# Substitutions in a nanobody against an ArsR-type protein

The target is an ArsR-type helix-turn-helix domain protein from Pseudomonadota.

Target sequence: MTETHQPCCTELPEMSSEQLARLASLFRLLGDEGRLKLVMACIDAPQPVCCLSEISGMSQPLTSHHLRGLREARILKSSRRGKQVLYELDDHHIRHVVLDLASHVLEPCD

Starting nanobody: EVQLVESGGGLVQPGGSLRLSCAASGFTFSSKYVIGWVRRAPGKGEELVAYIKLKNGETWYADSVKGRFTISADISKNTAYLQMNSLRVEDTAVYYCARMDIYNGYFGEFQYWGQGTLVTVSS

In silico complex, binder last:
């Protein structure tokens, strides 16, 4: 009610130029529909390449290429189950961002 | 030691053509492999532009190059090729050849990479 003199911004998040560039790179990676489908397919459980290929509709070599990029960016992490490599979200920060943006998109636009 | 060596890059005008070669050593082309071409342009990251499954010759192309680029392999020469026609300024990139292994029905990653060859398309 009486807050009329609060500064707009008195302290900015501390990110170096390199950290900000890395963050922008993560969004660029997520901005591809195919890669986004892969990330969303890993929301609930680890998935092997063959299942991710089927879910995304991309070939297995293309899927594997995208998964390598997502793993190197630490959006996904991989693990081995027998002879298969499984992929899952690296941490729940990525999960929250993707699910929150998906919720935003699904809300009615009025 | 597995090695892939790209050649054939250079400077070309828009609308021109180049043929890239990827000579393999330390292994022999066989049904166990997928050979791909990946390009990196400044500020744009990586793009897989084409691959060929050596088992059956099945090819794939990114939409950005479909109809203009053709990948092929010559098993007897242990070499893969990327024929690039109707080149555009946006095709300017370093082009890498890469090998993906298939074992027991499972596709790996593109794990082995060449040093790349620069393609510059400008007038």
């Amino acid at each position: 009610m009486t807050e009329t003199h609060q500064p707009c911004c008195t302290e900015l998040p501390e990110m170096s130029s390199e950290q900000l560039a890395r963050l922008a790179s993560l969004f660029r990676l997520l901005g591809d529909e195919g890669r986004l489908k892969l990330v969303m397919a890993c929301i609930d459980a680890p998935q092997p390449v063959c299942c991710l290929s089927e879910i995304s509709g991309m070939s297995q070599p293309l899927t594997s290429h995208h998964l390598r990029g997502l793993r190197e960016a630490r959006i996904l992490k991989s693990s081995r189950r027998g002879k298969q490599v499984l992929y899952e979200l690296d941490d729940h920060h990525i999960r929250h961002v993707v699910l929150d943006l998906a919720s935003h998109v699904l809300e009615p636009c009025d | 030691e597995v090695q892939l060596v790209e050649s054939g890059g250079g400077l070309v005008q828009p609308g021109g053509s180049l043929r890239l070669s990827c000579a393999a050593s330390g292994f022999t082309f066989s049904s166990k492999y997928v050979i791909g071409w990946v390009r990196r342009a400044p500020g744009k990251g990586e793009e897989l532009v084409a691959y060929i499954k050596l088992k059956n010759g099945e090819t794939w192309y990114a939409d950005s190059v479909k109809g203009r680029f053709t990948i092929s392999a010559d098993i007897s020469k242990n070499t893969a090729y990327l024929q690039m026609n109707s080149l555009r300024v946006e095709d300017t990139a370093v082009y890498y050849c890469a090998r993906m292994d298939i074992y027991n029905g499972y596709f790996g990653e593109f794990q082995y990479w060449g040093q790349g060859t620069l393609v510059t398309v400008s007038s």

The site centers on a target helix bearing Gln60, Pro61, Leu62, Ser64, His65, Arg68 and Arg71. Target Ser59 and Lys83 lie in loops, and Gln84 and Tyr87 in a strand. Numbering runs sequentially along each chain and follows no antibody scheme.

The nanobody meets this site with its three variable loops, CDR1 to CDR3, and part of its framework. Every substitution is in the binder, and each variant is made from the running best and compared with it. All structures and outcomes here reflect how a prediction model sees the interface, and none is a laboratory measurement.

## Tyrosine 51 to tryptophan, methionine 100 to tryptophan

What do tryptophans in CDR2 and CDR3 do? They give a much poorer predicted binder. Both original residues rest against target Pro61, and Tyr51 also hydrogen-bonds to target Ser59. The variant cannot be placed reliably, perhaps because the larger rings crowd the proline.

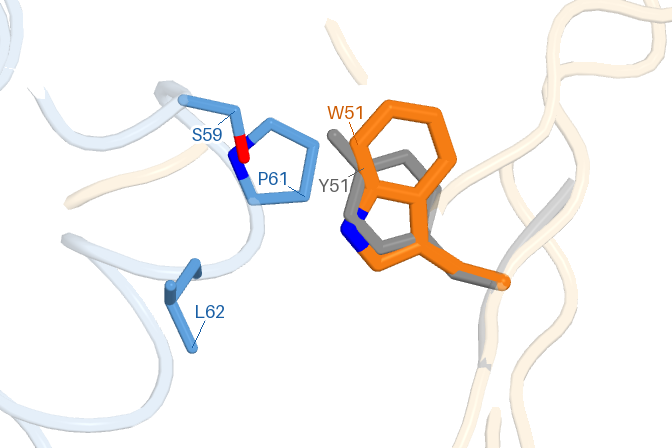
Tyrosine 51 to tryptophan, overlaid on the earlier pose, with the old side chain gray, the new one orange and target Ser59, Pro61 and Leu62 blue. These views use one predicted model apiece and draw its polar contacts as dashes; the text follows the consensus of the predictions, so the two can differ.

## Glutamate 109 to alanine

What if this CDR3 acid shrinks to a methyl group? Predicted binding is far poorer. Glu109 forms salt bridges with target Arg68 and Arg71 and a hydrogen bond with target Tyr87. Alanine can supply neither kind of bond, which probably explains why no dependable pose emerges.

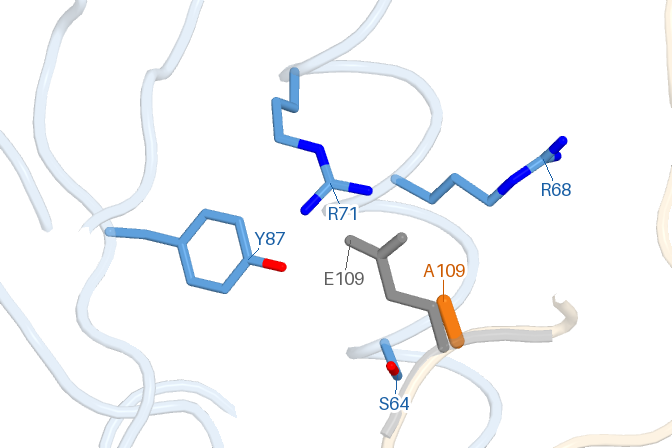
Glutamate 109 to alanine, with target Ser64, Arg68, Arg71 and Tyr87.

## Asparagine 104 to serine, glutamine 111 to methionine

How does replacing two CDR3 amides turn out? The variant is a much poorer predicted binder, with an uncertain placement. Asn104 only grazes target Lys83 and Gln111 has no consistent target partner, so the contacts do not explain the drop.

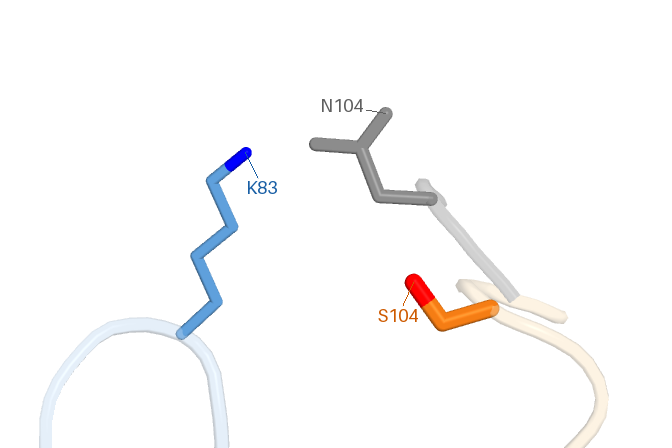
Asparagine 104 to serine, overlaid on the earlier pose beside target Lys83.

## Lysine 53 to aspartate, phenylalanine 107 to tyrosine

What comes of reversing a CDR2 charge and adding a CDR3 hydroxyl? The result is a better predicted binder, and both substitutions enter the running best. Asp53 gives up the lysine's packing against target Pro61, while Tyr107 keeps the ring's contacts with target Gln60 and Pro61. Binder Glu46 now sits near target Glu72, normally an unfavorable pairing. Less positive charge may suit this basic site, but neither substitution can be credited alone.

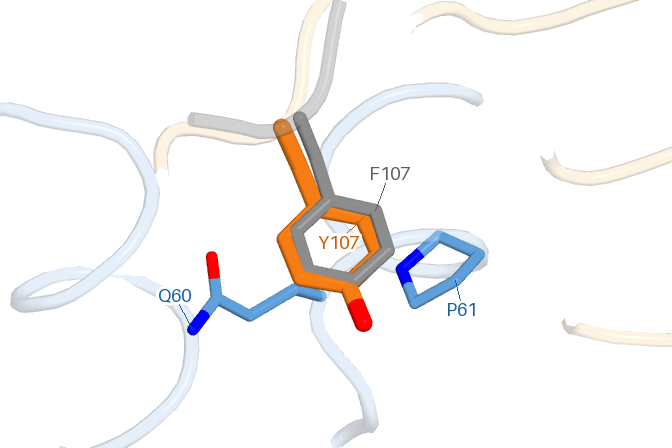
Phenylalanine 107 to tyrosine, with target Gln60 and Pro61.

## Valine 34 to glycine, tyrosine 107 to phenylalanine

What if CDR1 loses a side chain while position 107 reverts? This makes a far poorer predicted binder. Phe107 still meets target Gln60 and Pro61, but Gly34 loses valine's contact with that proline, and binder Tyr51 loses its hydrogen bond to target Ser59. A cavity left by valine is a plausible contributor.

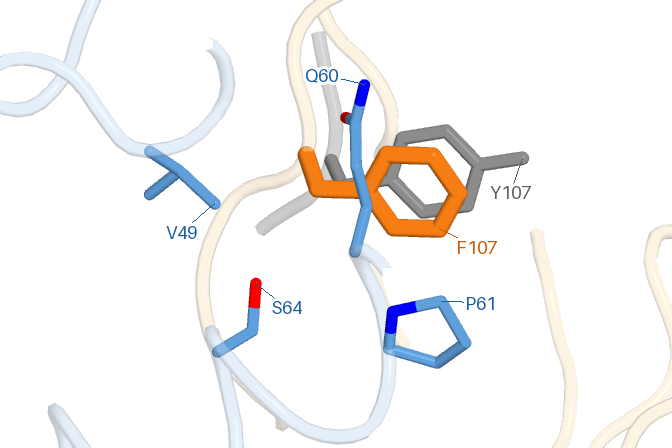
Tyrosine 107 to phenylalanine, with target Val49, Gln60, Pro61 and Ser64.

## Tyrosine 51 to threonine, asparagine 104 to aspartate

How does a smaller CDR2 residue fare alongside a new CDR3 acid? Together they give a poorer predicted binder. Asp104 gains a salt bridge with target Lys83. Thr51 still touches target Pro61 but lacks the hydrogen bond to target Ser59, a loss that may outweigh the new charge pair.

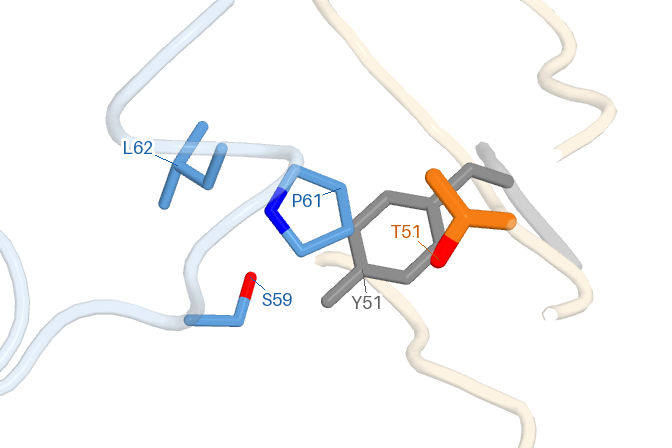
Tyrosine 51 to threonine, with target Ser59, Pro61 and Leu62.

## Tyrosine 103 to aspartate

What happens when this CDR3 ring becomes an acid? The variant is a better predicted binder and becomes the running best. Neither residue contacts the target consistently, so direct contacts offer no explanation. Longer-range attraction to target Lys83 is one possibility.

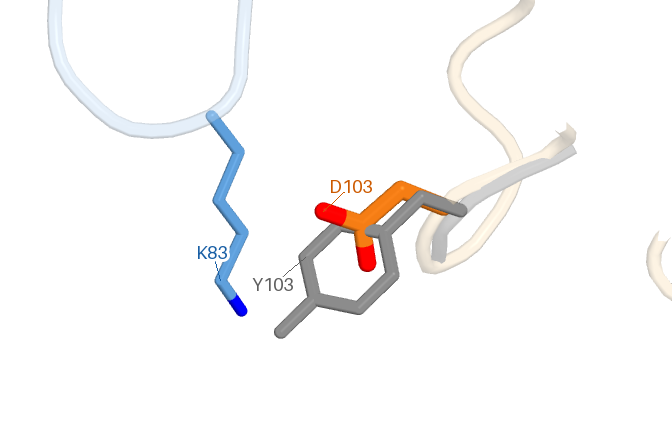
Tyrosine 103 to aspartate, with target Lys83.

## Methionine 100 to glutamate, glutamine 111 to glutamate

What do two more CDR3 acids bring? They yield a much poorer predicted binder that has no reliable pose. In the running best, Met100 lies against target Pro61 and Ser64, while Gln111 makes no lasting target contact. Burying a charge in methionine's place is probably costly, because a carboxylate must shed water to fit there.

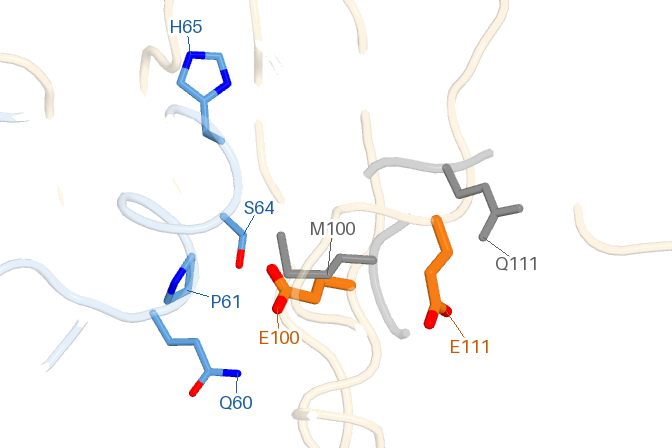
Methionine 100 and glutamine 111 to glutamate, with target Gln60, Pro61, Ser64 and His65.

## Tyrosine 51 to valine, asparagine 104 to glutamine

How about a branched CDR2 side chain and a longer CDR3 amide? Predicted binding is far poorer. Gln104 packs against target Lys83, which asparagine only brushes. Val51 keeps contact with target Pro61 but has no hydroxyl for target Ser59, again suggesting that tyrosine's reach and hydrogen bond matter.

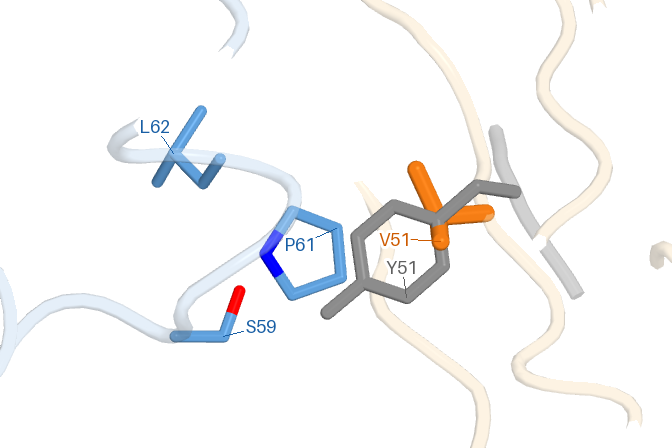
Tyrosine 51 to valine, with target Ser59, Pro61 and Leu62.

## Aspartate 53 to tryptophan

What does a bulky ring do at this CDR2 position? It makes a poorer predicted binder. Asp53 now lightly touches target Pro61, whereas tryptophan finds no stable target contact. The substitution seems to surrender a negative charge without gaining any packing.

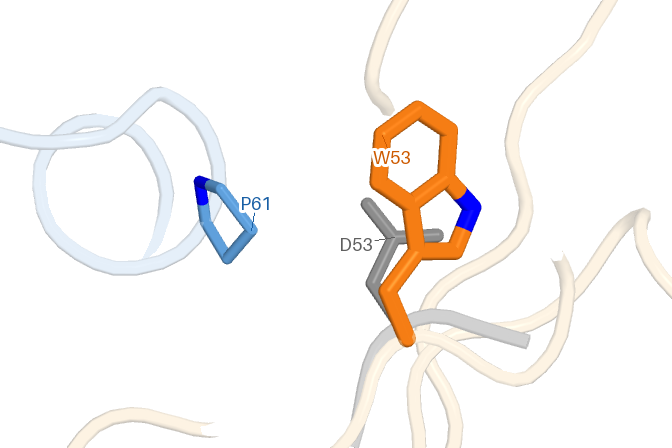
Aspartate 53 to tryptophan, with target Pro61.

## Methionine 100 to histidine, asparagine 104 to glutamate

Where do a polar ring and a long acid in CDR3 lead? They lead to a much poorer predicted binder, with a shifted pose. His100 keeps target Pro61 but loses target Ser64, and Glu104 does not engage target Lys83. Binder Tyr107 leaves the proline, and binder Phe110 loses its backbone hydrogen bond to target Arg68. A new backbone hydrogen bond between binder Leu48 and target His65 apparently cannot compensate.

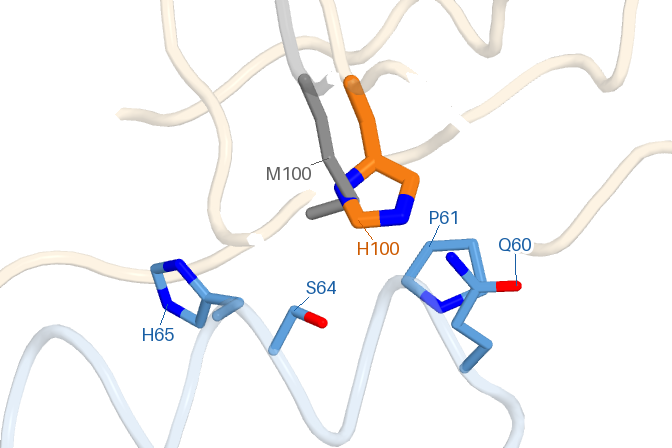
Methionine 100 to histidine, with target Gln60, Pro61, Ser64 and His65.

## Tyrosine 106 to threonine

What if this CDR3 ring gives way to a small side chain? Predicted binding is about the same, and the running best keeps tyrosine. Tyr106 lies against target Lys83 and Gln84, while threonine merely skims the lysine. That packing appears to add little, though the separation of binder Glu46 from target Glu72 may offset a loss.

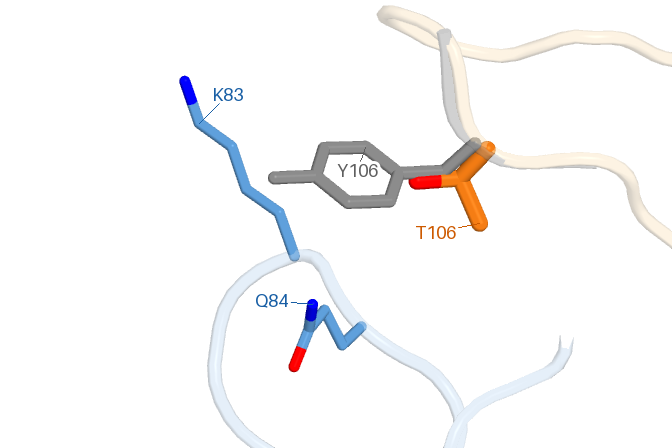
Tyrosine 106 to threonine, with target Lys83 and Gln84.

## Methionine 100 to tyrosine, tyrosine 107 to glycine

What follows when CDR3 gains one ring and loses another? The variant is a poorer predicted binder. Tyr100 keeps methionine's contacts and adds packing and a hydrogen bond with target Gln60. Gly107, however, gives up target Gln60 and Pro61. Binder Phe110 trades target His65 for Pro61 and loses its bond to target Arg68. The new ring may partly replace the missing one.

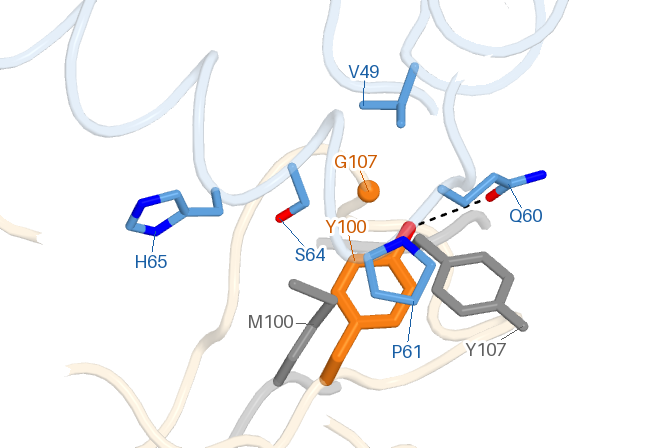
Methionine 100 to tyrosine and tyrosine 107 to glycine, with target Val49, Gln60, Pro61, Ser64 and His65.

## Valine 34 to serine, tyrosine 107 to valine

How do smaller residues in CDR1 and CDR3 fare? They produce a far poorer predicted binder whose position is unresolved. Both original side chains press on target Pro61, so shrinking them together probably opens the hydrophobic enclosure around it.

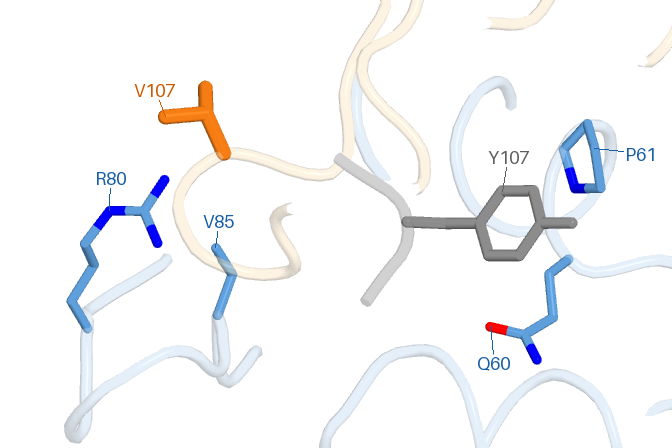
Tyrosine 107 to valine, overlaid on the earlier pose, with target Gln60, Pro61, Arg80 and Val85.

## Methionine 100 to aspartate, asparagine 104 to glutamate

What does this pair of CDR3 acids do? Predicted binding is much poorer, and no trustworthy pose remains. Asn104 has only a glancing contact with target Lys83 to lose, whereas Met100 covers target Pro61 and Ser64. A short, charged aspartate is probably ill suited to that job.

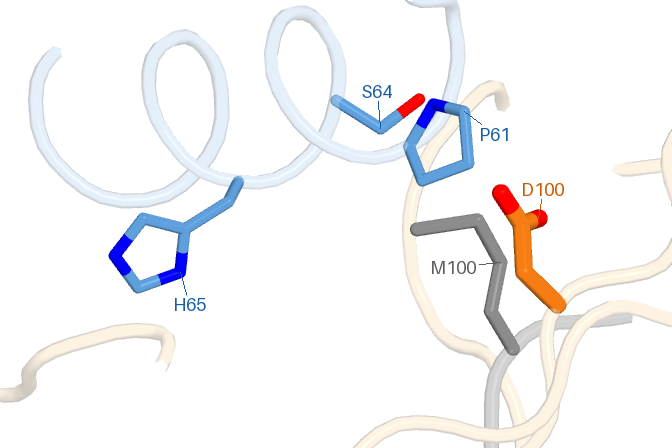
Methionine 100 to aspartate, with target Pro61, Ser64 and His65.

## Aspartate 53 to glutamine, asparagine 104 to aspartate

What if a negative charge moves from CDR2 to CDR3? This is a better predicted binder, and both substitutions join the running best. Gln53 settles against target Pro61, and Asp104 turns a faint contact with target Lys83 into a salt bridge. Binder Asp103 now pairs with that lysine too. Either substitution, or both, could account for the gain.

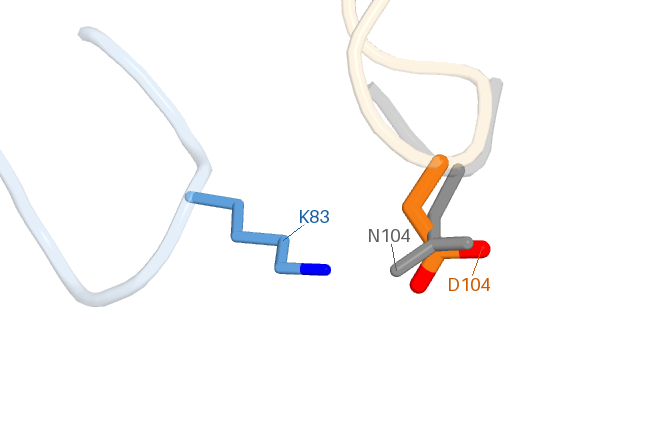
Asparagine 104 to aspartate, with target Lys83.

## Glutamine 53 to valine, tyrosine 107 to glutamine

How do valine in CDR2 and an amide in CDR3 compare? They make a far poorer predicted binder. Both positions lose target Pro61, and Gln107 lies against target Val85 instead. Binder Asp103 also loses its salt bridge to target Lys83, which suggests that the ring may help position the loop.

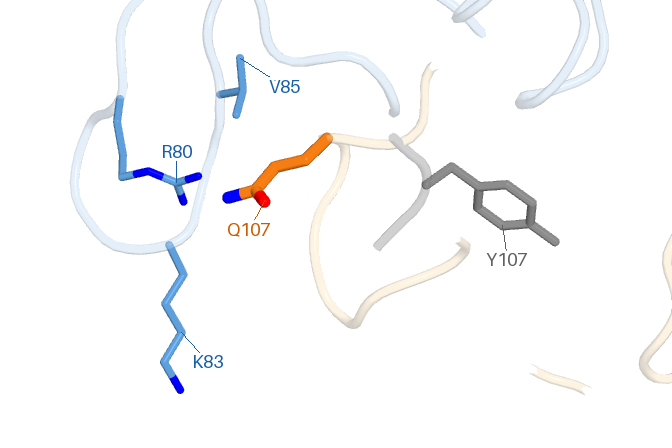
Tyrosine 107 to glutamine, with the earlier binder overlaid on the new pose beside target Arg80, Lys83 and Val85.

## Tyrosine 107 to asparagine, glutamate 109 to tryptophan

What comes of a small amide and a large ring in CDR3? The outcome is a much poorer predicted binder, with no settled placement. The variant removes both the ring on target Gln60 and Pro61 and the acid bonded to target Arg71 and Tyr87. Either loss could be responsible.

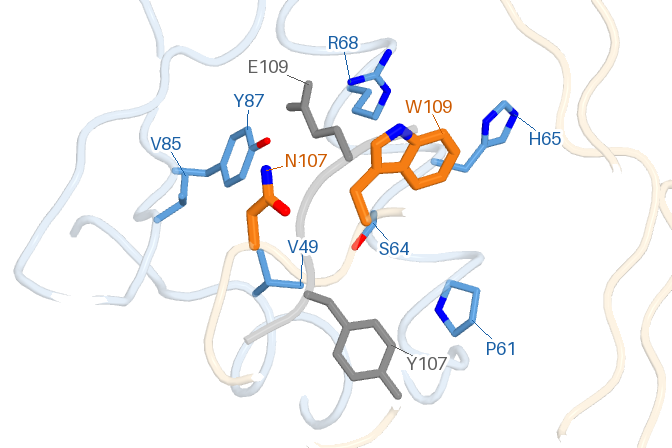
Glutamate 109 to tryptophan and tyrosine 107 to asparagine, with target Val49, Pro61, Ser64, His65, Arg68, Val85 and Tyr87.

## Aspartate 103 to glutamate, glutamate 109 to leucine

What if one CDR3 acid lengthens and another turns hydrophobic? Predicted binding is far poorer. Glu103 only brushes target Lys83, and Leu109 loses the bonds to target Arg71 and Tyr87. Binder Gln53 leaves target Pro61, while binder Phe110 releases target His65 and Arg68. As with alanine, the missing charge at position 109 is a likely cause, though here it is not isolated.

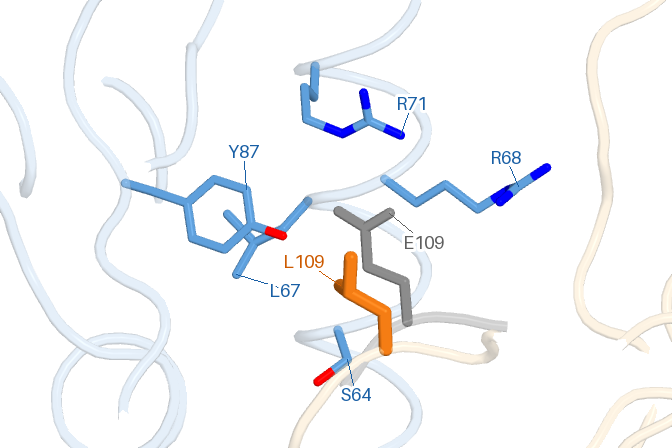
Glutamate 109 to leucine, with target Ser64, Leu67, Arg68, Arg71 and Tyr87.

## The resulting design

The overall best carries lysine 53 to glutamine, tyrosine 103 to aspartate, asparagine 104 to aspartate and phenylalanine 107 to tyrosine. It is a far better predicted binder than the start, and its interface is modelled with confidence.

Its sequence: EVQLVESGGGLVQPGGSLRLSCAASGFTFSSKYVIGWVRRAPGKGEELVAYIQLKNGETWYADSVKGRFTISADISKNTAYLQMNSLRVEDTAVYYCARMDIDDGYYGEFQYWGQGTLVTVSS

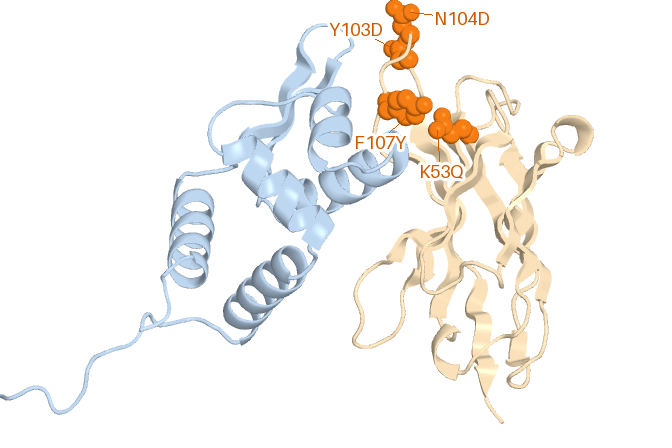
The whole final complex, with the target pale blue, the binder pale orange and side chains that differ from the start as orange spheres.

## What this target wants from a binder

The predictions favor a snug, uncharged enclosure around target Pro61, built from binder Val34, Tyr51, Met100 and an aromatic ring at 107, with Gln53 alongside. Tyrosine at 51 also supplies a hydrogen bond to target Ser59. Most of this evidence comes from paired substitutions, so individual shares remain uncertain.

They also favor acids facing the target's basic residues: binder Glu109 by target Arg68 and Arg71, and binder Asp103 and Asp104 by target Lys83. Binder Phe110 and the framework cover target Leu62, His65 and Arg68, though no variant tests those binder positions directly. Binder position 106 tolerates threonine.

The predictions argue against acids at binder position 100, small residues at 34 or 51, tryptophan at 53, removing the ring at 107 and, most clearly, giving up the glutamate at 109.